Side-chain replacements in a minibinder designed against quinol monooxygenase YgiN

The target was the quinol monooxygenase YgiN: MAVLMVRATVRPECVDELEAALRKMFAAIEAARPKGVRYASYRLPDGVTYLAELEIADGIENPLSAIQEFREFQAGLKDWLAAPPSAERFEVRGAYAA

The starting design was an 80-residue minibinder: GSEEKLEEFFKELEKASKNWKDFDFQGFQDVSSKLPANGDPEDILKDLEKKIEEALEKGDIPKALMYFIVYRNVEARYFQ

Backbone model:
């Protein structure tokens, strides 16, 4: 099982807009309760660099794509990002959740 | 030669990457998540280059740009 980590730098003047869209998106994800996905967003101490953690179960397509607010968030990134995103794929070697 | 044509493609895509009006972020995530974890980076780059050329031949600039950004991520990871 692998995790995709996406790094993106947000234009400082766009952080508030991105944060509002992020809250709306996660509210929709929580309401939909999609299966087979783990998704988290992190902001670094500089206040503008974000990491998105995406893990999708083997053999399925990303279930977040069925959620309108996820598609809207992704469509908005072109207006909010200062530079092209980067991504790295990691093999999961262990995980624990309480 | 073909090296000069590739350099011109990459220069044009680099300019386009700063404007992002049609960037396919979902495609970026999908392709990035499916890259071979243990593949030879040079083979991965060659395949991405072919995908960029195919997208450009079809006039699919959003797809070409998406593949180009993936290309640059792989290049930066293994050759910088």
């Amino acid at each position: 099982m692998a995790v995709l980590m996406v790094r993106a730098t947000v234009r400082p003047e766009c952080v508030d807009e991105l944060e509002a869209a992020l809250r709306k998106m996660f509210a929709a994800i929580e309401a939909a309760r999609p299966k087979g996905v783990r998704y988290a967003s992190y902001r670094l101490p500089d206040g503008v660099t974000y990491l998105a953690e995406l893990e999708i179960a083997d053999g399925i397509e990303n279930p977040l794509s069925a959620i309108q607010e996820f598609r809207e968030f992704q469509a908005g990134l072109k207006d909010w990002l200062a530079a092209p995103p980067s991504a790295e794929r990691f093999e999961v070697r262990g995980a624990y959740a309480a | 030669g073909s090296e000069e044509k590739l350099e011109e493609f990459f220069k044009e895509l680099e300019k386009a990457s700063k404007n992002w009006k049609d960037f396919d972020f979902q495609g970026f995530q999908d392709v990035s998540s499916k890259l071979p974890a243990n593949g030879d980076p040079e083979d991965i780059l060659k395949d991405l280059e072919k995908k960029i050329e195919e997208a450009l031949e079809k006039g699919d600039i959003p797809k070409a740009l998406m593949y180009f950004i993936v290309y640059r991520n792989v290049e930066a990871r293994y050759f910088q």

The site on YgiN combined a sheet surface bearing Ala2, Leu4, Val6, Leu54 and Ile56 with helical residues that included Ser65, Phe70, Gln74, Leu77 and Lys78. A loop from Leu81 to Pro85 led into a strand from Ser86 to Glu91, and another loop supplied Glu61. All structures and binding effects described here were computed, not measured.

Each variant was made from the best design so far, called the parent sequence, and compared with it. Replacements always refer to the binder, and the residues contacted belong to the target.

The first variant was Gln26Met + Ala37Leu + Arg77Lys. Gln26, in the binder's second helix, had hydrogen-bonded to target Ser65, loop residue Ala37 had grazed Arg89, and Arg77, in the fourth helix, had formed a salt bridge with Glu88. With these replacements the complex was predicted to be more stable, and the variant became the parent sequence. Met26 lay against Ser65, Phe70 and Gln74, Leu37 reached Ala2 and Arg89, and Lys77 kept the salt bridge. Added nonpolar packing probably outweighed a new approach of binder Asp30 to the like-charged Glu61.

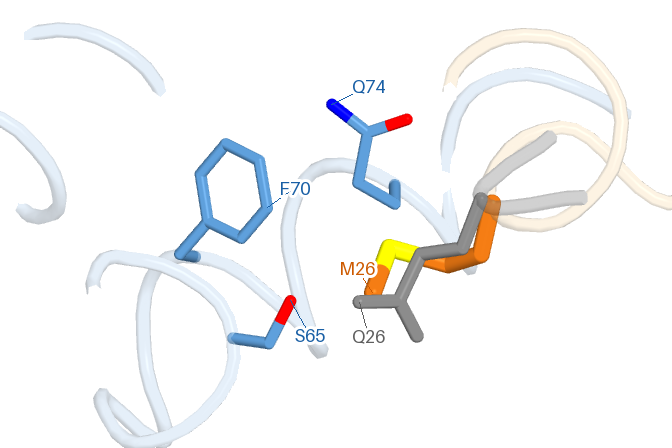
Gln26Met beside target Ser65, Phe70 and Gln74, with the old side chain gray, the new one orange and target residues blue. These views use one predicted model apiece and draw its polar contacts as dashes; the text counts only contacts that most of the models share.

In Lys21Glu + Met26Arg + Lys34Pro, the old residues had respectively brushed target Lys78, packed around Phe70 and paired with Glu61. The change seemed to hurt predicted binding severely, and no reliable arrangement of the complex emerged. Proline may have disturbed the second helix while removing a salt bridge, and arginine would have brought charge to an aromatic surface.

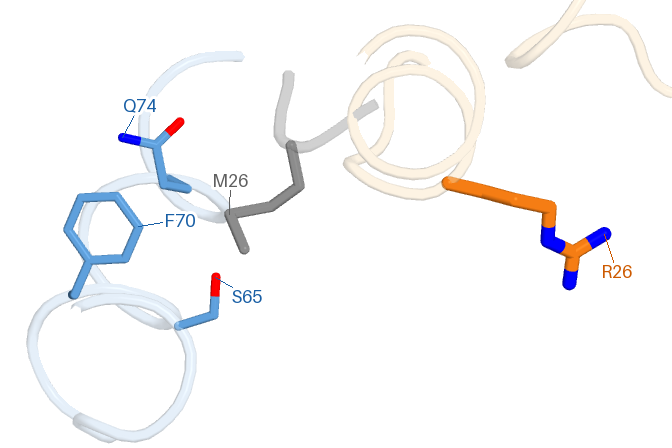
Met26Arg, laid onto the parent's pose, with target Ser65, Phe70 and Gln74.

Trp20Met + Gln29Met + Ser33Gln altered a loop tryptophan resting on target Leu81, Ala83 and Pro84, and two second-helix residues: Gln29, hydrogen-bonded to Gln74, and Ser33, beside Leu4. Afterward the binder was predicted to hold the target more tightly, and all three replacements were carried forward. Met20 retained Ala83 and Pro84, Met29 met Leu54, and Gln33 added Ile56 while preserving a backbone hydrogen bond to Arg89. Fuller coverage of the hydrophobic sheet was a plausible cause.

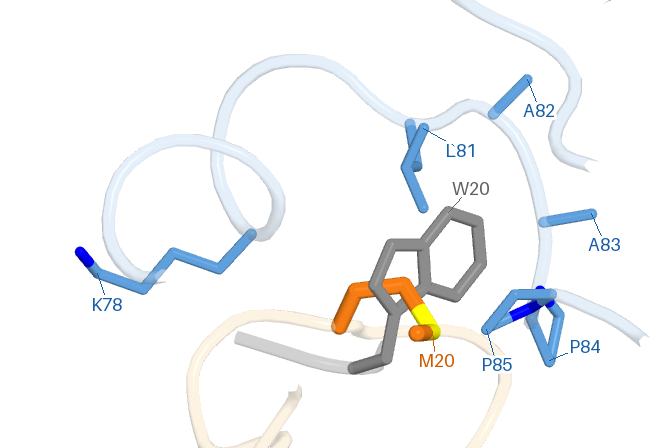
Trp20Met with target Lys78 and Leu81 through Pro85.

Phe28Val + Leu37Gln + Ile69Val replaced a second-helix ring lying along target Pro85, Ser86 and Ala87, the leucine on Ala2 and Arg89, and a fourth-helix isoleucine on Pro84. The model suggested that this greatly hindered recognition, and it could not place the binder with confidence. Every replacement removed nonpolar surface, a likely cost that could not be assigned to any single position.

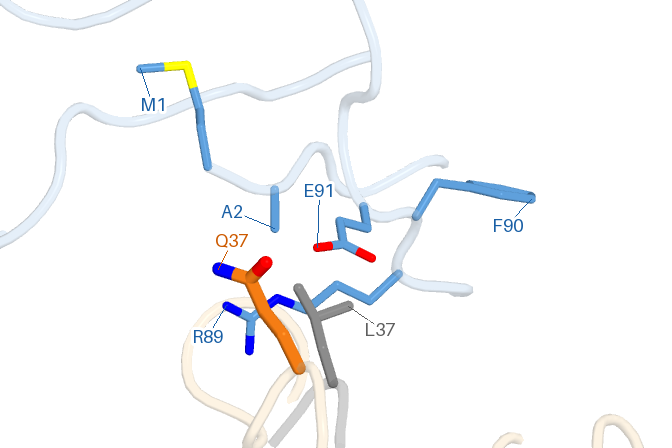
Leu37Gln with target Met1, Ala2, Arg89, Phe90 and Glu91.

Met20Trp + Met26Phe + Leu37Ala restored two starting residues and put a ring at position 26. Met20 had touched target Ala83 and Pro84, Met26 the patch around Phe70, and Leu37 both Ala2 and Arg89. Taken as a whole, the variant was expected to bind far less tightly than the parent sequence. Trp20 spread over Lys78 and Leu81 through Pro84, but Phe26 missed Gln74, Ala37 made only glancing contact, and binder Phe25 lost Leu81. The tryptophan's broader reach apparently did not compensate.

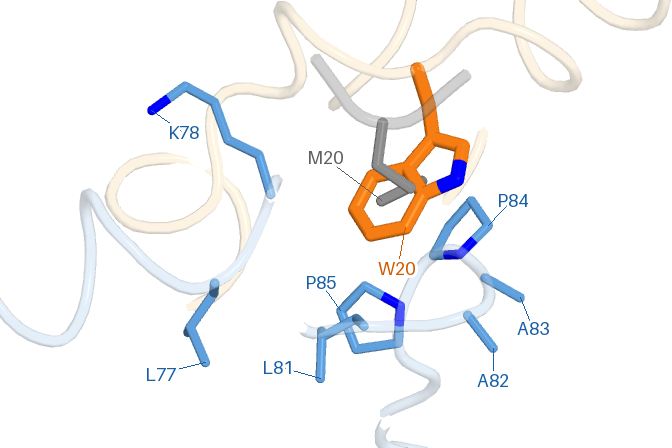
Met20Trp with target Leu77, Lys78 and Leu81 through Pro85.

Phe23Tyr + Leu35Ala concerned two loop residues, the first resting on target Pro85 and the second making a backbone hydrogen bond to Arg89. The resulting complex was computed to be less stable. Tyr23 touched Pro84 as well as Pro85 and Ala35 kept the bond, while binder Met20 gained Leu81 and binder Phe25 lost Gln74. These shifts did not clearly explain the decline.

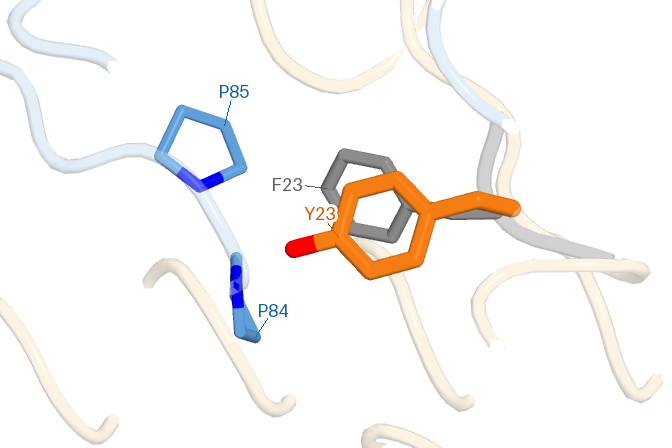
Phe23Tyr with target Pro84 and Pro85.

Ser17Ala + Ser32Ala removed hydroxyl groups from a first-helix residue at the edge of target Pro84 and a second-helix residue against Leu4. The change appeared very damaging to modelled binding, leaving no dependable structure for the complex. Such modest contacts did not account for so large an effect, and neither serine was tested alone.

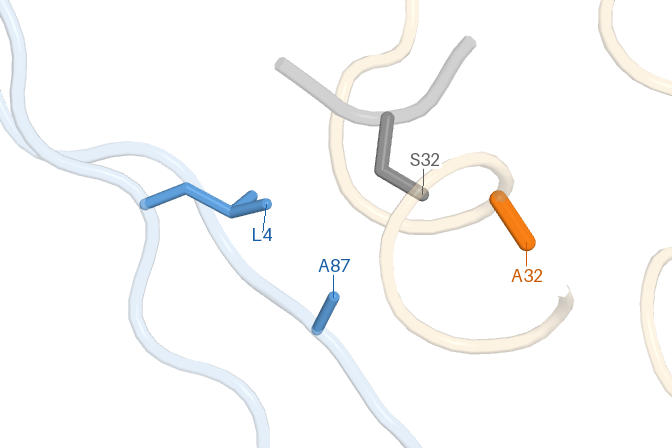
Ser32Ala, laid onto the parent's pose, with target Leu4 and Ala87.

In Ala16Leu + Ile69Val + Asn73Gln, the first-helix alanine had lacked a steady partner, while Ile69 and Asn73 had touched target Pro84 and Ser86 from the fourth helix. After these replacements the predicted grip was tighter, and the variant became the parent sequence. Gln73 hydrogen-bonded to the backbone of Pro85 and Ala87, Val69 stayed on Pro84, and Leu16 found no lasting target contact. The longer amide may have helped, as may an effect of leucine within the binder. Ile69Val, part of an earlier unfavorable combination, was evidently tolerable here.

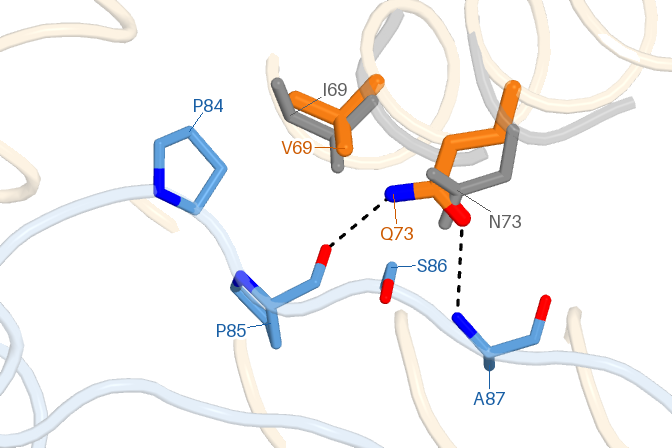
Asn73Gln and Ile69Val with target Pro84 through Ala87.

Met26Leu + Leu35Glu + Val69Met changed the methionine spanning target Ser65, Phe70 and Gln74, the leucine bonded to Arg89, and the valine on Pro84. The model indicated poorer recognition. Leu26 exchanged Ser65 for Arg71, Glu35 and Met69 kept their predecessors' contacts, and binder Gln73 lost its bond to Pro85. A branched residue at 26 or a longer one at 69 may have shifted the fit.

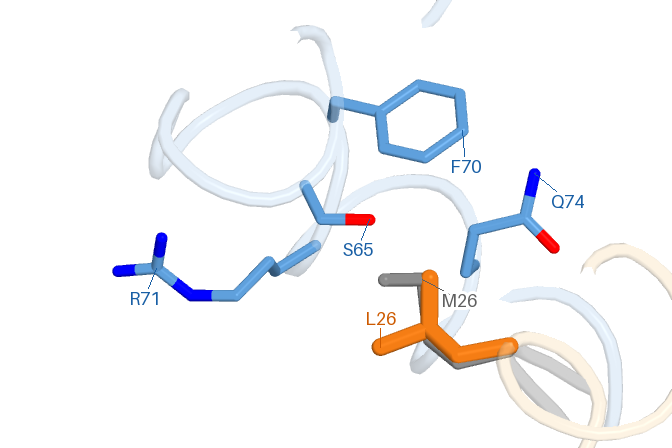
Met26Leu with target Ser65, Phe70, Arg71 and Gln74.

Gly27Ile + Gln73Asn replaced a second-helix glycine with no steady target contact and shortened the glutamine bonded to target Pro85 and Ala87. Taken together, the pair was predicted to bind more tightly, and both replacements were kept. Asn73 touched Ser86 without those hydrogen bonds, which were therefore dispensable. Ile27 had no steady partner either, but binder Leu37 gained Phe90, binder Gln33 packed against Leu4, and binder Phe23 moved from Pro85 to Pro84. Replacing a flexible glycine may have steadied the helix.

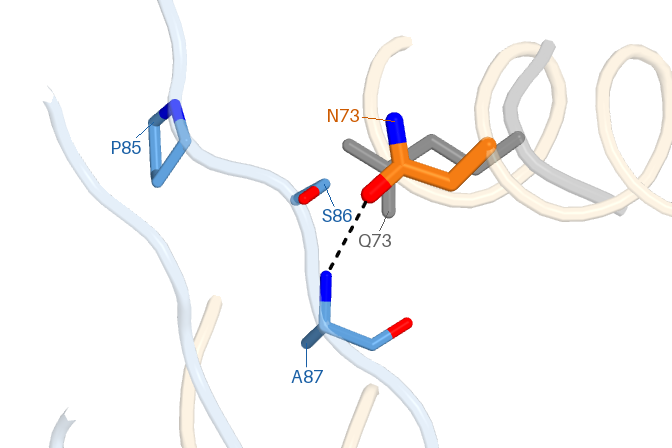
Gln73Asn with target Pro85, Ser86 and Ala87.

In Met29Phe + Lys34Asp + Asn73Thr, the methionine had packed against target Leu54 and Phe70, the lysine had paired with Glu61, and the asparagine had touched Ser86. Once the binder acquired these replacements, the computed complex was much less stable. Phe29 additionally reached Leu4, Val6 and Gln74, and Thr73 kept Ser86, but the salt bridge vanished, binder Phe28 lost Ser86 and binder Val69 lost Pro84. Charge reversal, or displacement by the bulky ring, could have been responsible.

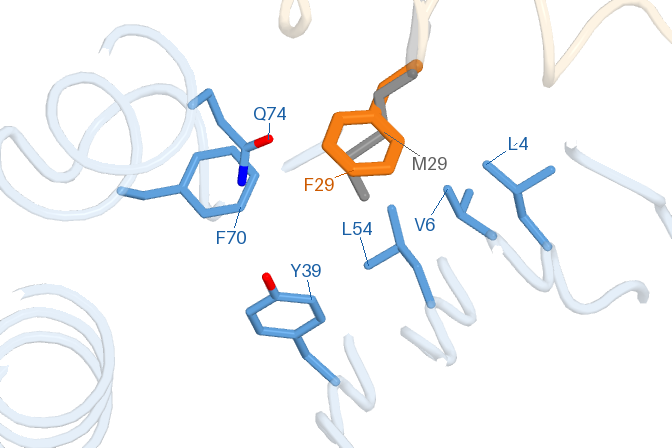
Met29Phe with target Leu4, Val6, Tyr39, Leu54, Phe70 and Gln74.

Met20Gln + Phe25Leu + Gln33Tyr involved the methionine on target Lys78, Leu81, Ala83 and Pro84, a second-helix ring among Leu77, Lys78, Leu81 and Pro85, and the glutamine on Leu4 and Ile56. The change seemed to weaken predicted binding. Gln20 traded its packing for hydrogen bonds to the backbone of Lys78 and Leu81, and Leu25 gained Gln74 but lost Leu81. Tyr33 added Leu54 and a bond to the Ile56 backbone. Because polar groups must shed water to pair, the new bonds may not have repaid the lost packing.

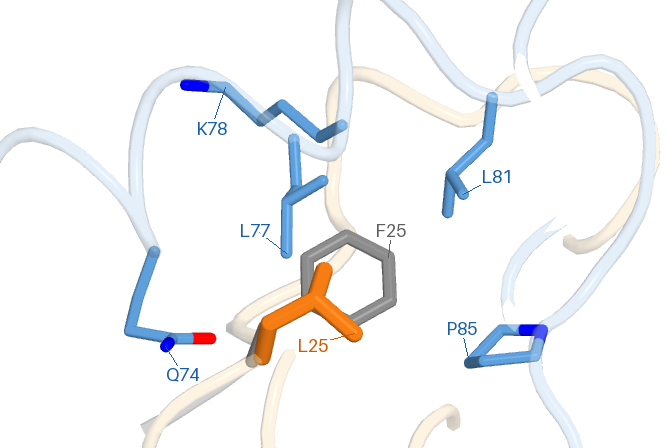
Phe25Leu with target Gln74, Leu77, Lys78, Leu81 and Pro85.

Phe25Tyr + Phe28Asn + Leu35Val altered both second-helix rings on target Pro85, of which Phe28 also covered Val6, Ser86 and Ala87, along with the leucine bonded to Arg89. Afterward the binder was expected to hold on far more loosely, and its position was uncertain. Making both rings more polar, and one much smaller, probably undermined a hydrophobic center of the interface.

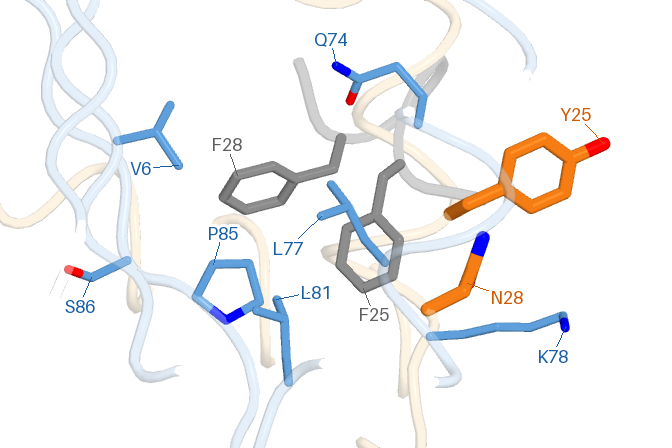
Phe25Tyr and Phe28Asn with target residues including Val6, Leu77, Leu81 and Pro85.

Phe25His + Lys34Gln + Leu37Tyr replaced the ring beside target Leu77 and Leu81, the partner of Glu61, and a leucine that now contacted Ala2, Arg89, Phe90 and Glu91. The calculations suggested sharply impaired recognition and gave no trustworthy binding geometry. Histidine may have been too polar for its neighbors, and neutral glutamine could not have maintained the salt bridge.

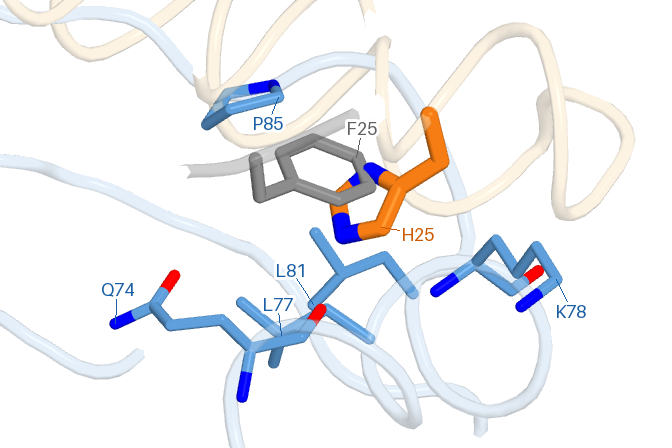
Phe25His, laid onto the parent's pose, with target Gln74, Leu77, Lys78, Leu81 and Pro85.

In Met26Pro + Met29Gln + Leu37Ala, Met26 had covered target Ser65, Phe70, Arg71 and Gln74, Met29 had bridged Leu54 and Phe70, and Leu37 had lain by Ala2 and Arg89 through Glu91. As a set, these replacements were predicted to give much weaker binding, with no well-defined complex. Gln29 and Ala37 presumably surrendered packing gained earlier, while proline, lacking a backbone amide hydrogen, may have distorted the helix.

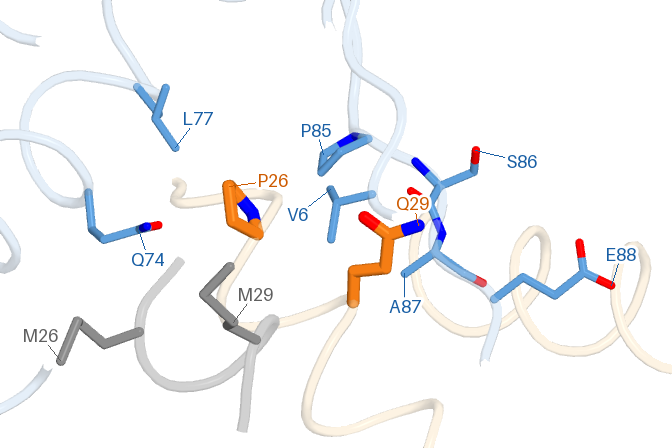
Met26Pro and Met29Gln, laid onto the parent's pose, with target Val6, Gln74, Leu77 and Pro85 through Glu88.

Met29Ala + Lys34Arg + Leu37Phe changed the residues facing target Leu54, Glu61 and Ala2, respectively. With them the modelled complex was far less stable, and its contacts could not be assigned reliably. Since arginine preserved the positive charge, a cavity at position 29 or a poorly fitting ring at 37 seemed the likelier cause.

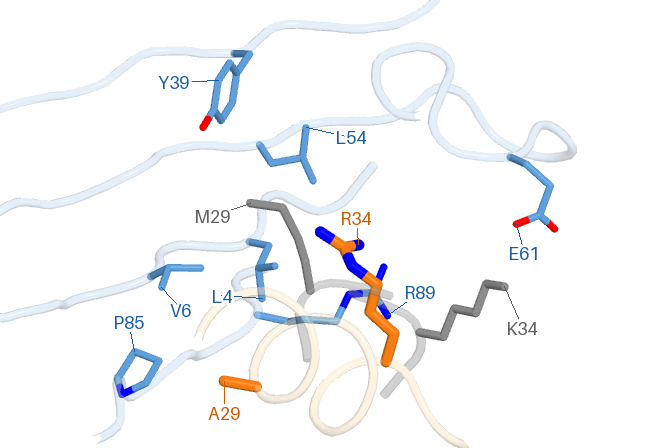
Met29Ala and Lys34Arg, laid onto the parent's pose, with target residues including Leu4, Val6, Leu54 and Glu61.

Lys21Trp + Phe25Asp replaced a loop lysine that only skimmed target Lys78 and the ring set among Leu77, Leu81 and Pro85. The change appeared to harm computed binding greatly, and no convincing placement was found. Burying a carboxylate among nonpolar residues would be costly, although a contribution from the tryptophan could not be excluded.

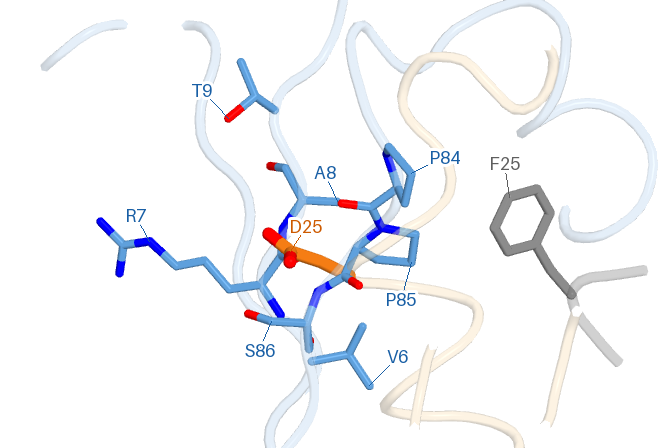
Phe25Asp, laid onto the parent's pose, with target Val6 through Thr9 and Pro84 through Ser86.

Met20Arg + Met26Ser + Met29Thr exchanged the methionines on the target's Leu81 loop, Phe70 helix and Leu54 strand. After this the binder's predicted hold was far looser, and its orientation was unresolved. Charged or short polar side chains probably could not reproduce the flexible, nonpolar packing of methionine.

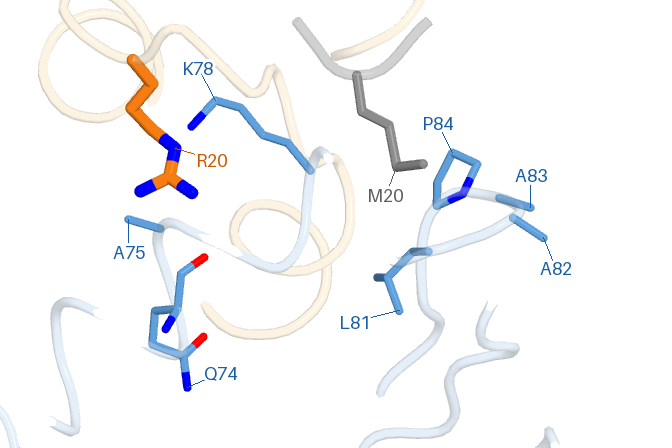
Met20Arg, laid onto the parent's pose, with target Gln74, Ala75, Lys78 and Leu81 through Pro84.

Gln33Asn + Lys77Gln shortened the glutamine on target Leu4 and Ile56 and neutralized the lysine paired with Glu88. The model suggested that recognition was about unchanged, and the parent sequence was retained. Asn33 lost Ile56 but kept Leu4 and the backbone bond to Arg89, while Gln77 still lay against Glu88. Neither the Ile56 contact nor this salt bridge therefore seemed essential.

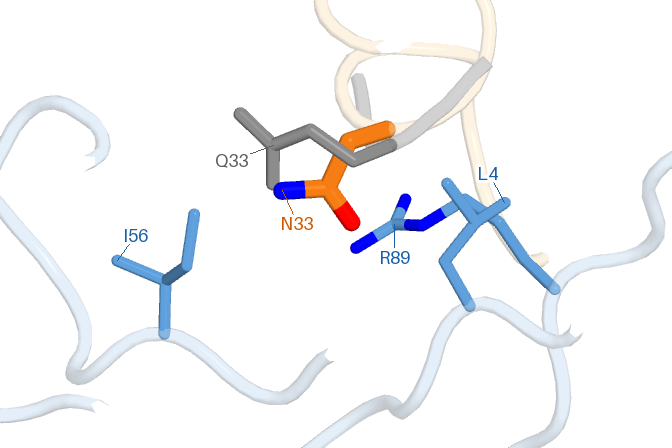
Gln33Asn with target Leu4, Ile56 and Arg89.

The best design overall was the tenth variant, which differed from the start by Ala16Leu + Trp20Met + Gln26Met + Gly27Ile + Gln29Met + Ser33Gln + Ala37Leu + Ile69Val + Arg77Lys. It had a confidently modelled interface and was predicted to bind far better than the starting design.

Its sequence was: GSEEKLEEFFKELEKLSKNMKDFDFMIFMDVSQKLPLNGDPEDILKDLEKKIEEALEKGDIPKALMYFVVYRNVEAKYFQ

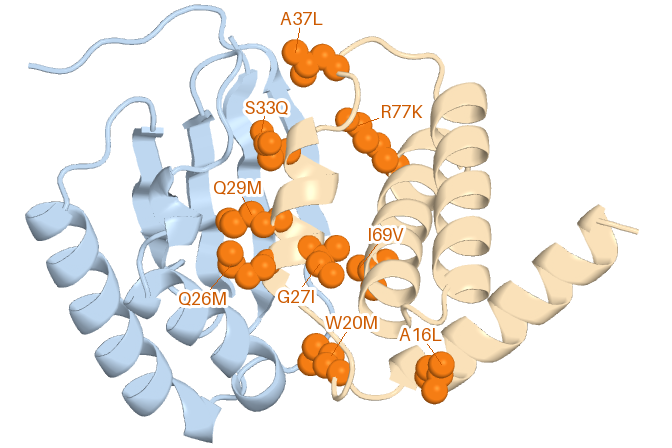
The final complex, with the target pale blue, the binder pale orange and side chains that differ from the start as orange spheres.

The predictions favored a largely nonpolar face on the binder's second helix and adjoining loops, although replacements were always combined and each positional preference remained an inference. Binder Phe25 and Phe28 supplied aromatic rings around target Pro85, reaching Leu77 and Leu81 on one side and Val6 on the other. Flexible methionines suited binder position 20 against the target loop, 26 against the Phe70 patch and 29 against Leu54, while leucine suited position 37 beside Ala2 and Arg89. The favored designs also kept binder Ser32 on Leu4, binder Lys34 opposite Glu61, and backbone hydrogen bonds from positions 33 and 35 to Arg89. Binder Leu16 and Ile27 accompanied gains without steadily touching the target.

There was more latitude at binder positions 33 and 73, which accepted either amide side chain, at 69, which accepted isoleucine or valine, and at 77, where charge appeared optional. The predictions disfavored combinations that placed polar, charged or much smaller residues at the main nonpolar positions, introduced proline into the second helix, or removed the positive charge facing target Glu61. Larger rings and additional hydrogen bonds did not reliably improve predicted binding when existing packing was lost alongside them.